Minibinder mutants against HypA

The target is the bacterial hydrogenase maturation factor HypA.

Target sequence: MHETGIAAEILDIAEREAARRGAASIAAISIQVGDLSGVVAEALEFAFEALAAGTPAAGTRLNIQKIPVRARCPHCRSEVLPGHDLVLWCPDCGLPLDVIAGRELQVQSLELVEAQ

Starting binder, 80 residues: SGVKMWIEGGGYFFVRVDDPAALSEEKVRRAMRLLAKVPPKEEYYEDGYPVLRYSIYDVDDKLTFEEFVALYRIYREVRQ

Predicted structure:
């Protein structure tokens, strides 16, 4: 999935919520992006800026919270940090790790500006 | 600045060349090499200067993630 498609979905969510609440504009959108989501944050920022122009979200600050990978070995039953290369195999027993965080791609919150 | 870059509604990205000498500047050359991979939606003149209009969807489709981010960084420097 391209970042433009993701940015379009975020914008659609934000515009629908702003319309539901009768807001004049959107000041900020906070999203959670896991390290395993495949989303490149800076690319998402570019796509969002381009798509938000000329909408109530124009000039909106896009706050991206990066969520690190957290994983657990099903045999050892302990949390294993996969490291910077995101190796998802237990170093002790060789079993695949269970991913318990790091796949997020979701809108966390919106900051809306009321109509005067 | 001898090159202008801006965004307008609907996901459109624009480049205007005010002074062809600016095309020898390394960051401008890099941006134009990246955009050479992207067919513009429109080419026209504004105040006698050539303008290229791109869809951000086409830019995303034709560029790698690294190239797309590189273009964004150049845009942020140039838009000042």
């Amino acid at each position: 999935m391209h970042e433009t498609g993701i940015a379009a979905e975020i914008l659609d969510i934000a515009e629908r919520e702003a319309a539901r609440r009768g807001a004049a504009s959107i000041a900020a959108i906070s999203i959670q992006v896991g390290d395993l989501s495949g989303v490149v944050a800076e690319a998402l920022e570019f796509a969002f800026e381009a798509l938000a122009a000329g909408t109530p979200a124009a000039g909106t600050r896009l706050n991206i919270q990066k969520i690190p990978v957290r994983a657990r070995c099903p045999h050892c039953r302990s949390e294993v940090l996969p490291g910077h290369d995101l190796v998802l195999w237990c170093p002790d027993c060789g079993l695949p790790l269970d991913v318990i965080a790091g796949r997020e791609l979701q809108v966390q919150s919106l900051e809306l500006v009321e109509a005067q | 600045s001898g090159v202008k870059m801006w965004i307008e509604g609907g996901g459109y990205f624009f480049v205007r060349v005010d002074d062809p000498a600016a095309l020898s500047e390394e960051k401008v050359r890099r941006a134009m090499r990246l955009l050479a991979k992207v067919p513009p939606k429109e080419e026209y003149y504004e105040d006698g200067y050539p303008v290229l209009r791109y869809s951000i969807y086409d830019v995303d489709d034709k560029l790698t993630f690294e190239e797309f981010v590189a273009l964004y960084r150049i845009y942020r420097e140039v838009r000042q």

Every structure and every change in binding described here is a computer prediction, with nothing measured.

The first mutant is G9S/D60E, and computed binding goes up relative to the starting design. In the binder's third helix, D60 hydrogen bonds to the side chain and backbone of target T4, despite the nearby negative charge of target E3. The longer E60 keeps those bonds, adds one to the backbone of E3 and rests against M1. Target E3 and T4 lie at the start of a helix, where free backbone NH groups suit a carboxylate, so the extra reach may help. In a binder loop, S9 grazes target A53 and G54, where glycine grazed only A53. Either mutation could be responsible, and both enter the template.

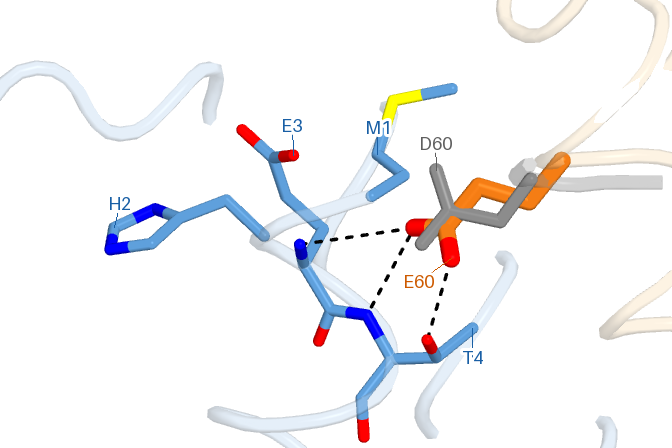
D60E beside target M1, H2, E3 and T4, with the old side chain in gray, the new one in orange and target residues in blue. The close-ups each come from a single predicted structure, whose polar contacts are dashed; some don't hold up in repeat predictions, and the text doesn't count them.

With E60S/V69D, computed binding drops sharply. The complex has no reliable predicted arrangement, so only the old contacts can guide an explanation. Serine is probably too short to reproduce the bonds from E60 to target E3 and T4. V69, in the binder's fourth helix, lies against target E42 and A43, and aspartate would put a negative charge beside that glutamate. The template stays G9S/D60E.

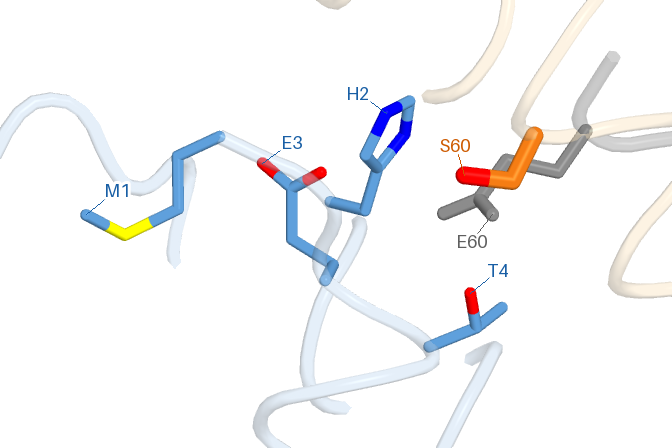
E60S with target M1, H2, E3 and T4.

I56M sends computed binding far down and is dropped. In the template, this third-helix isoleucine sits against a hydrophobic patch made of target F46, A50 and L51, whereas the mutant cannot be placed on the target with confidence. Methionine is also nonpolar, but it is longer, unbranched and more flexible. The patch therefore seems to select for shape as well as hydrophobicity.

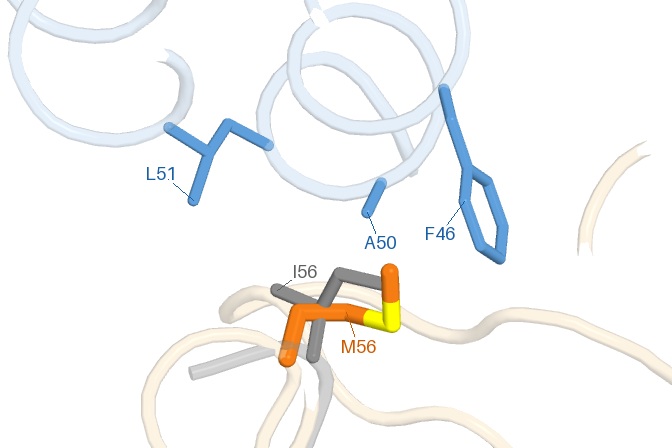
I56M with target F46, A50 and L51.

Y57F/E60L gives a large fall in computed binding and is set aside. No dependable model of the complex emerges. Y57, also in the third helix, lies against target T4 and L51, and phenylalanine keeps its ring while removing the hydroxyl. Leucine at 60 removes the carboxylate that bonds to target E3 and T4. That is the more drastic chemical change, although this pair alone cannot separate the two.

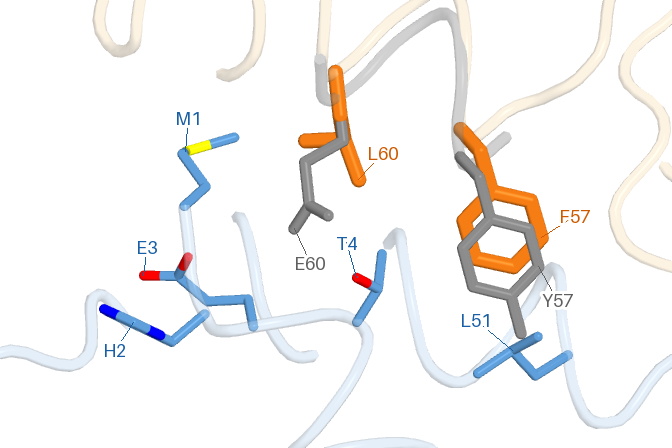
Y57F and E60L with target M1, H2, E3, T4 and L51.

Computed binding goes down for S9P/E60D. Back at aspartate, position 60 still bonds to target T4 but loses the backbone of E3 and the contact with M1. P9 sits more firmly against target A53 and G54 than serine does, yet binder G11 loses its backbone hydrogen bond with target A50. The shorter acid, a loop stiffened by proline, or both may account for the decline. The template keeps S9 and E60.

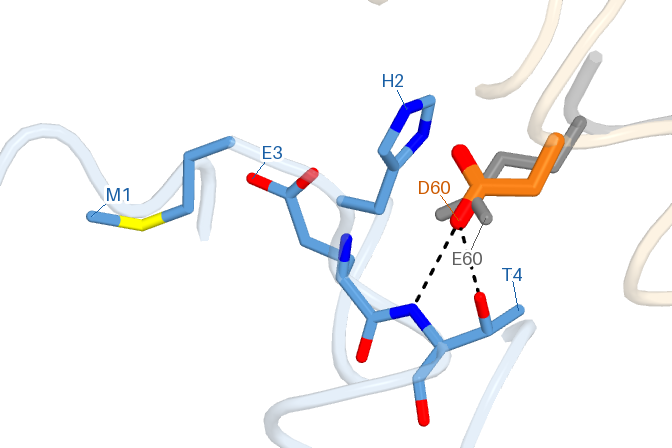
E60D with target M1, H2, E3 and T4.

For S9D/E60H, computed binding falls steeply, and neither mutation is kept. Where this mutant would sit on the target is uncertain. Aspartate brings a charge to a loop position that only brushes target A53 and G54, neither of which has a side chain to pair with it. Histidine can form hydrogen bonds, but its mostly neutral ring is likely a poor substitute for a carboxylate at the start of the target helix.

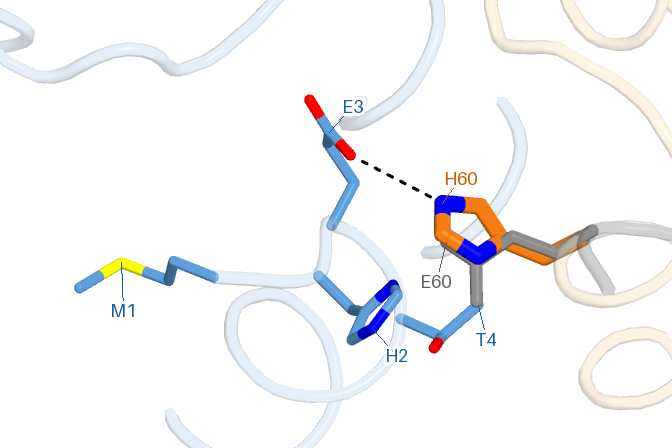
E60H with target M1, H2, E3 and T4.

The single mutation R79H lowers computed binding greatly. Near the end of the binder's fourth helix, R79 forms a salt bridge with target E49, while H79 makes no lasting contact with the target. Histidine is shorter and usually uncharged, so the loss suggests that this ion pair matters even at the edge of the binder. Arginine stays.

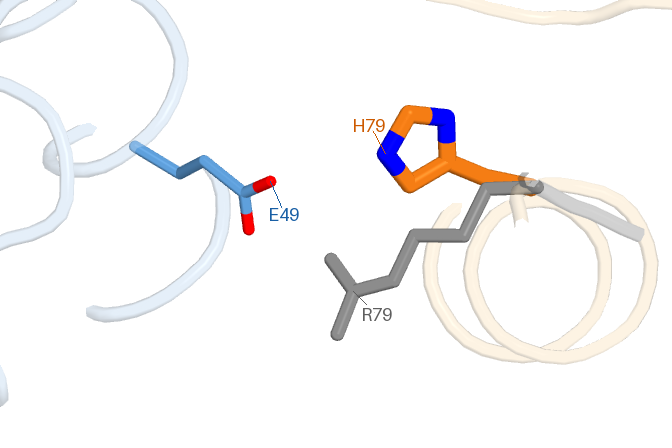
R79H with target E49.

E8H/F68Y is rejected after a large drop in computed binding. The mutant has no trustworthy bound structure. E8, in the binder's first strand, only skims target A50 and A53, but F68 in the fourth helix lies against target A43 and F46. Tyrosine would add a polar hydroxyl at this nonpolar contact, where it may lack room or a bonding partner. A contribution from E8H cannot be excluded.

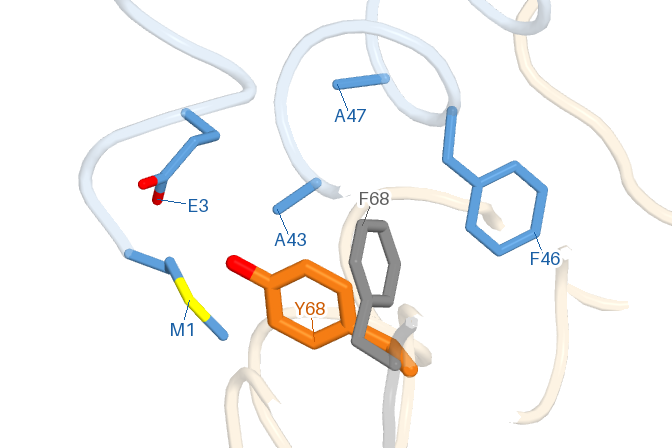
F68Y, laid onto the template's pose, with target M1, E3, A43, F46 and A47.

When E60L is made alone, computed binding goes far down, again without a well-defined complex. Leucine is close to glutamate in size but cannot accept hydrogen bonds from target T4 or the backbone of E3. It also removes the like charge next to E3, so any relief from that repulsion appears to be outweighed by the lost bonds. This mutation could by itself account for the fall seen with Y57F/E60L. E60 remains.

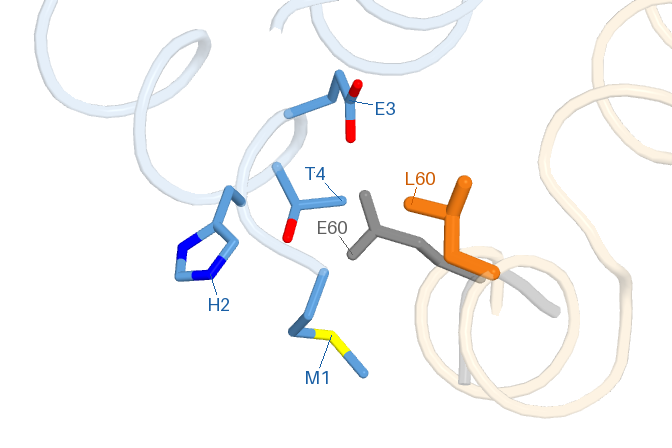
E60L with target M1, H2, E3 and T4.

The triple mutant F68Y/L71F/Y75R shows much lower computed binding and is discarded. Its position on the target is unresolved. All three sites are in the fourth helix, where F68 and L71 both contact target F46, and Y75 lies against target E49 and hydrogen bonds to it. Enlarging two neighbors of F46 may crowd it, while arginine at 75 trades an aromatic contact for a possible ion pair. F68Y has now appeared in two sharply reduced mutants, though never alone.

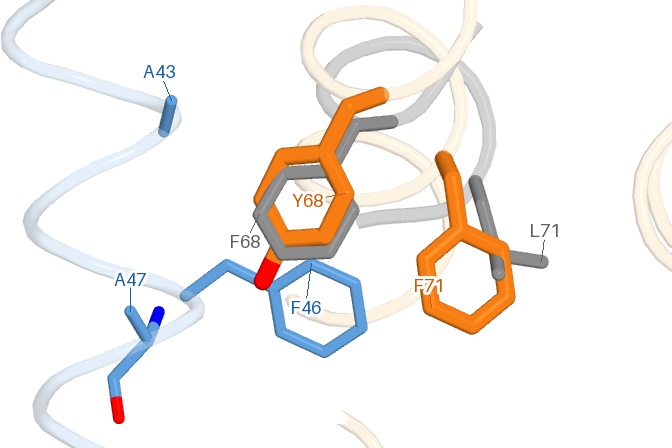
F68Y and L71F, laid onto the template's pose, with target A43, F46 and A47.

With K27I/L34I/P50V, computed binding goes up. Positions 27 and 34 are in the binder's second helix and position 50 is in its fourth strand, and none holds a steady contact with the target before or after. At the interface, E60 gains a hydrogen bond to target H2 and gives up its contact with M1. The effect is presumably indirect, perhaps through the binder's own fold, since valine suits a strand better than proline. The contacts do not show which mutation matters, and all three join the template.

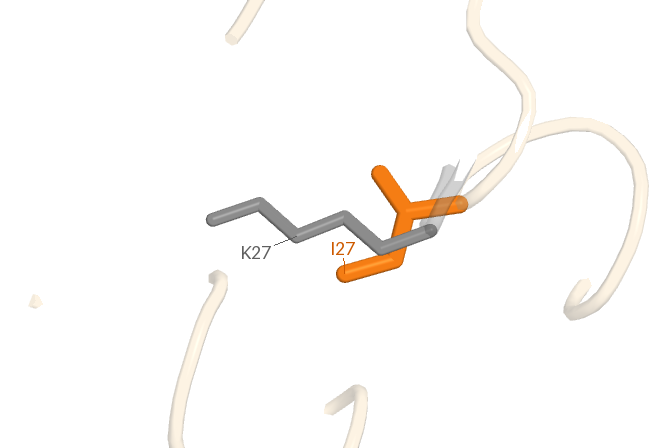
K27I, with no target residue close enough to be drawn.

On this new template, E60W brings computed binding down heavily, and no convincing complex is predicted. E60 now bonds to target H2 and T4 and to the backbone of E3 and T4. Tryptophan's bulky ring cannot take over as an acceptor and may not fit the space. So far, only glutamate and aspartate at 60 have given a well-defined complex, and glutamate is retained.

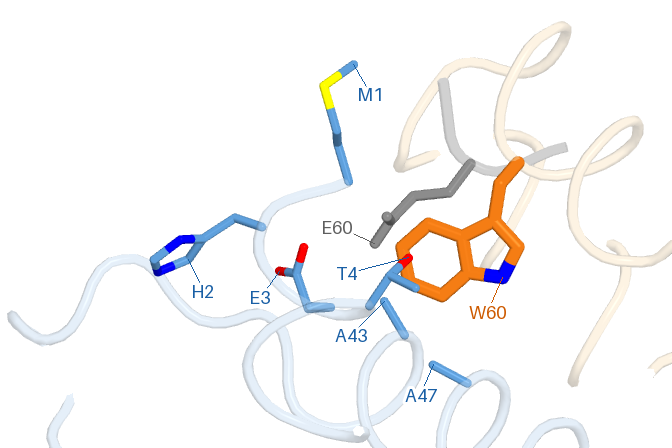
E60W with target M1, H2, E3, T4, A43 and A47.

F65S raises computed binding. In the fourth helix, F65 lies against target E3 and V40, whereas S65 only grazes V40. The mutant therefore gains while giving up contact, which the contacts alone do not explain. One possibility is that a large hydrophobic ring sits awkwardly beside the charged E3, and a small polar residue lets its neighbors settle. S65 is carried into the template.

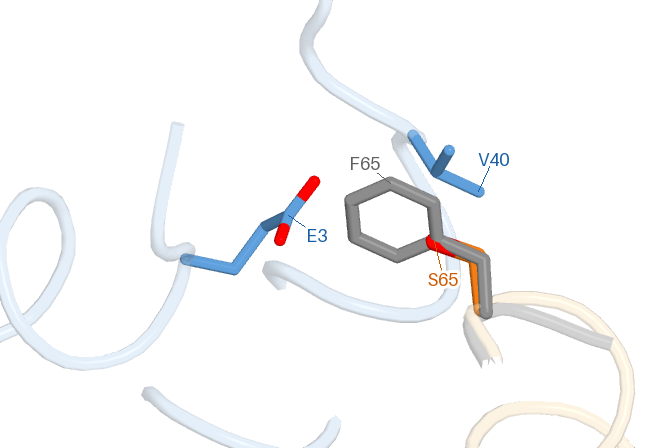
F65S with target E3 and V40.

Computed binding falls a long way with Y72R. Y72, in the fourth helix, spreads across target E42, E45 and F46 and hydrogen bonds to E49. R72 still touches F46 and makes salt bridges to E42 and E45, but loses the bond to E49. Nearby, binder R76 switches its salt bridge from E42 to E49, and R73 no longer packs against E42. Added contacts from binder I56 to target L51 and from Y75 to F46 do not compensate. The broad aromatic ring seems worth more here than another positive charge, which may compete with the existing arginines. The template keeps tyrosine.

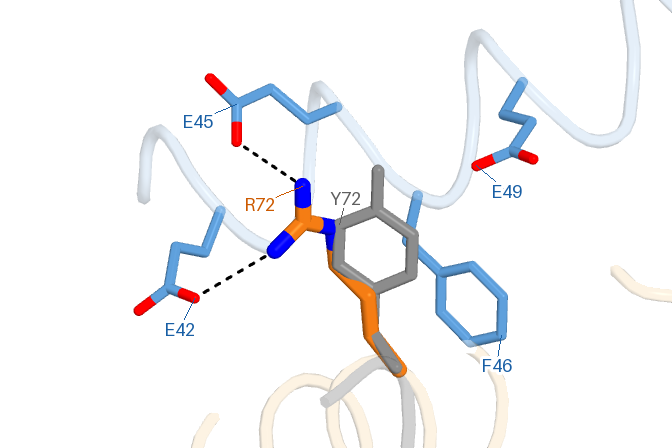
Y72R with target E42, E45, F46 and E49.

F13R/L71F also takes computed binding far down, leaving the bound arrangement in doubt. F13, in the binder's second strand, and L71, in its fourth helix, both contact target F46. Arginine would bring a charge into this hydrophobic cluster, and phenylalanine at 71 would add bulk to it. Either could disturb the fit, and neither is kept.

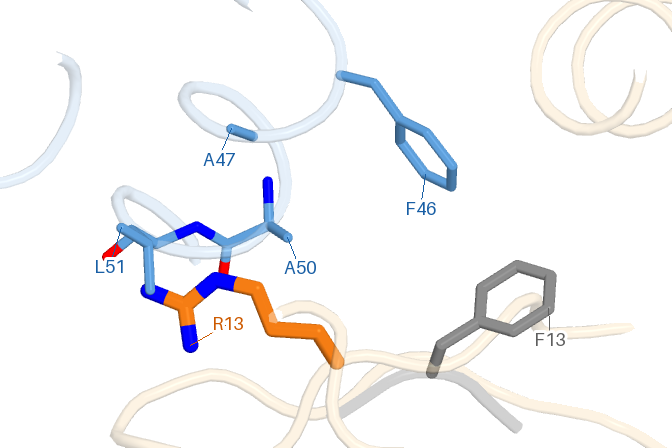
F13R, laid onto the template's pose, with target F46, A47, A50 and L51.

G11P/R73A produces a large decrease in computed binding and is not adopted. In the second strand, proline brushes target A50 and L51 just as glycine does, although it may strain the backbone. The clearer change is in the fourth helix, where R73 lies against target E42 and forms a salt bridge with it. A73 has no stable target contact, and binder R76 loses its bridge to E42 as well. Leaving E42 without these partners is a plausible cause, but the proline may share the blame.

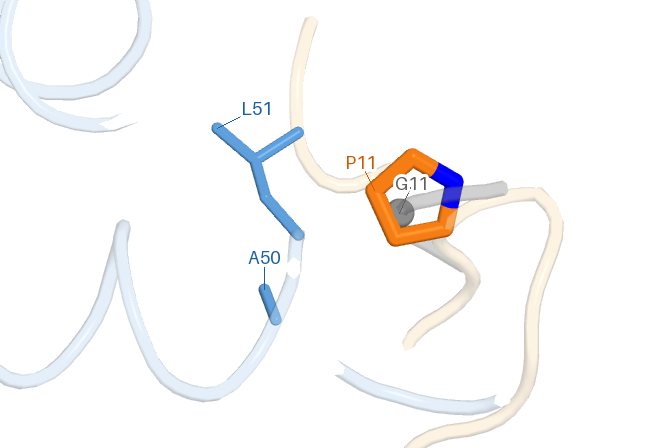
G11P with target A50 and L51.

For Y57F alone, computed binding is essentially unchanged. F57 lies against target T4 and L51 as Y57 does, suggesting that the ring makes the contact and the hydroxyl is dispensable. This supports E60L as the main cause of the earlier Y57F/E60L drop, although the template has changed since then. With no clear gain, Y57 stays.

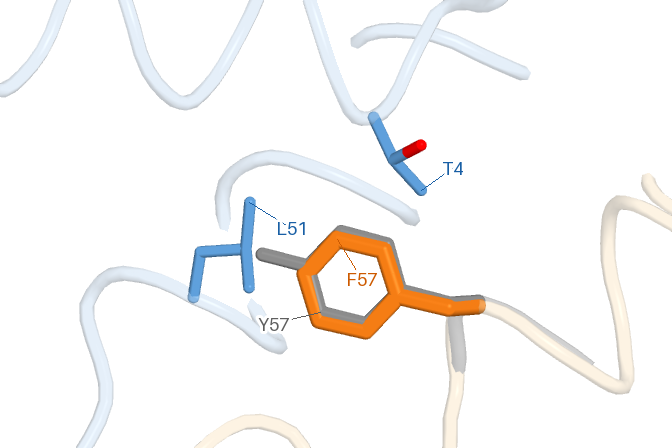
Y57F with target T4 and L51.

The best design is the last template, G9S/K27I/L34I/P50V/D60E/F65S. Its computed binding is far above that of the starting design, and its interface is predicted with confidence.

Final binder: SGVKMWIESGGYFFVRVDDPAALSEEIVRRAMRILAKVPPKEEYYEDGYVVLRYSIYDVEDKLTSEEFVALYRIYREVRQ

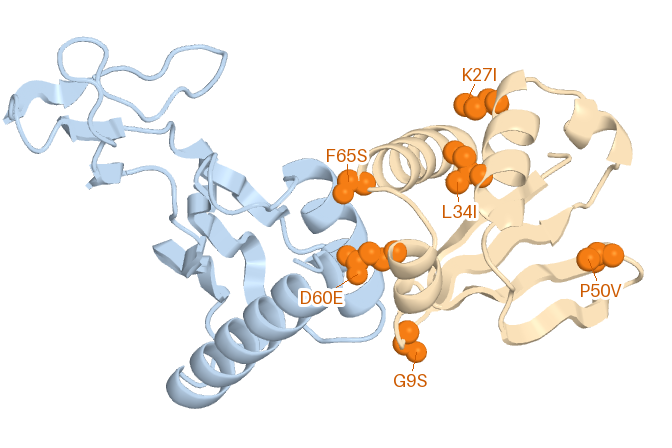
The whole final complex, with the target in pale blue, the binder in pale orange and the side chains that differ from the start as orange spheres.

The predictions favor a binder that covers the target's hydrophobic patch at A43, F46, A50 and L51 with closely fitted nonpolar side chains. Binder F13, I56, F68 and L71 surround target F46, with I7 against E49 and A50, and V69 against E42 and A43. Isoleucine is strongly preferred to methionine at 56, while either tyrosine or phenylalanine serves at 57. Mutants that add bulk, polarity or charge at 13, 68, 69 or 71 all fare poorly, though each carries more than one mutation.

At the start of the target helix, the predictions favor a carboxylate at binder position 60, with glutamate bonding to target H2, T4 and the E3 backbone despite the nearby like charge. Leucine and tryptophan should be avoided there, and serine and histidine look unpromising. Nearby position 65 does better with a small serine than with phenylalanine.

Along the acidic stripe of target E42, E45 and E49, the favored binder combines tyrosines at 72 and 75, both hydrogen bonded to E49, with arginines at 73 and 76 for E42 and at 79 for E49. Shortening R79 to histidine is costly, and so is trading the Y72 ring for another arginine. Predicted binding here depends on keeping both the aromatic cover and the long, positively charged side chains in their places.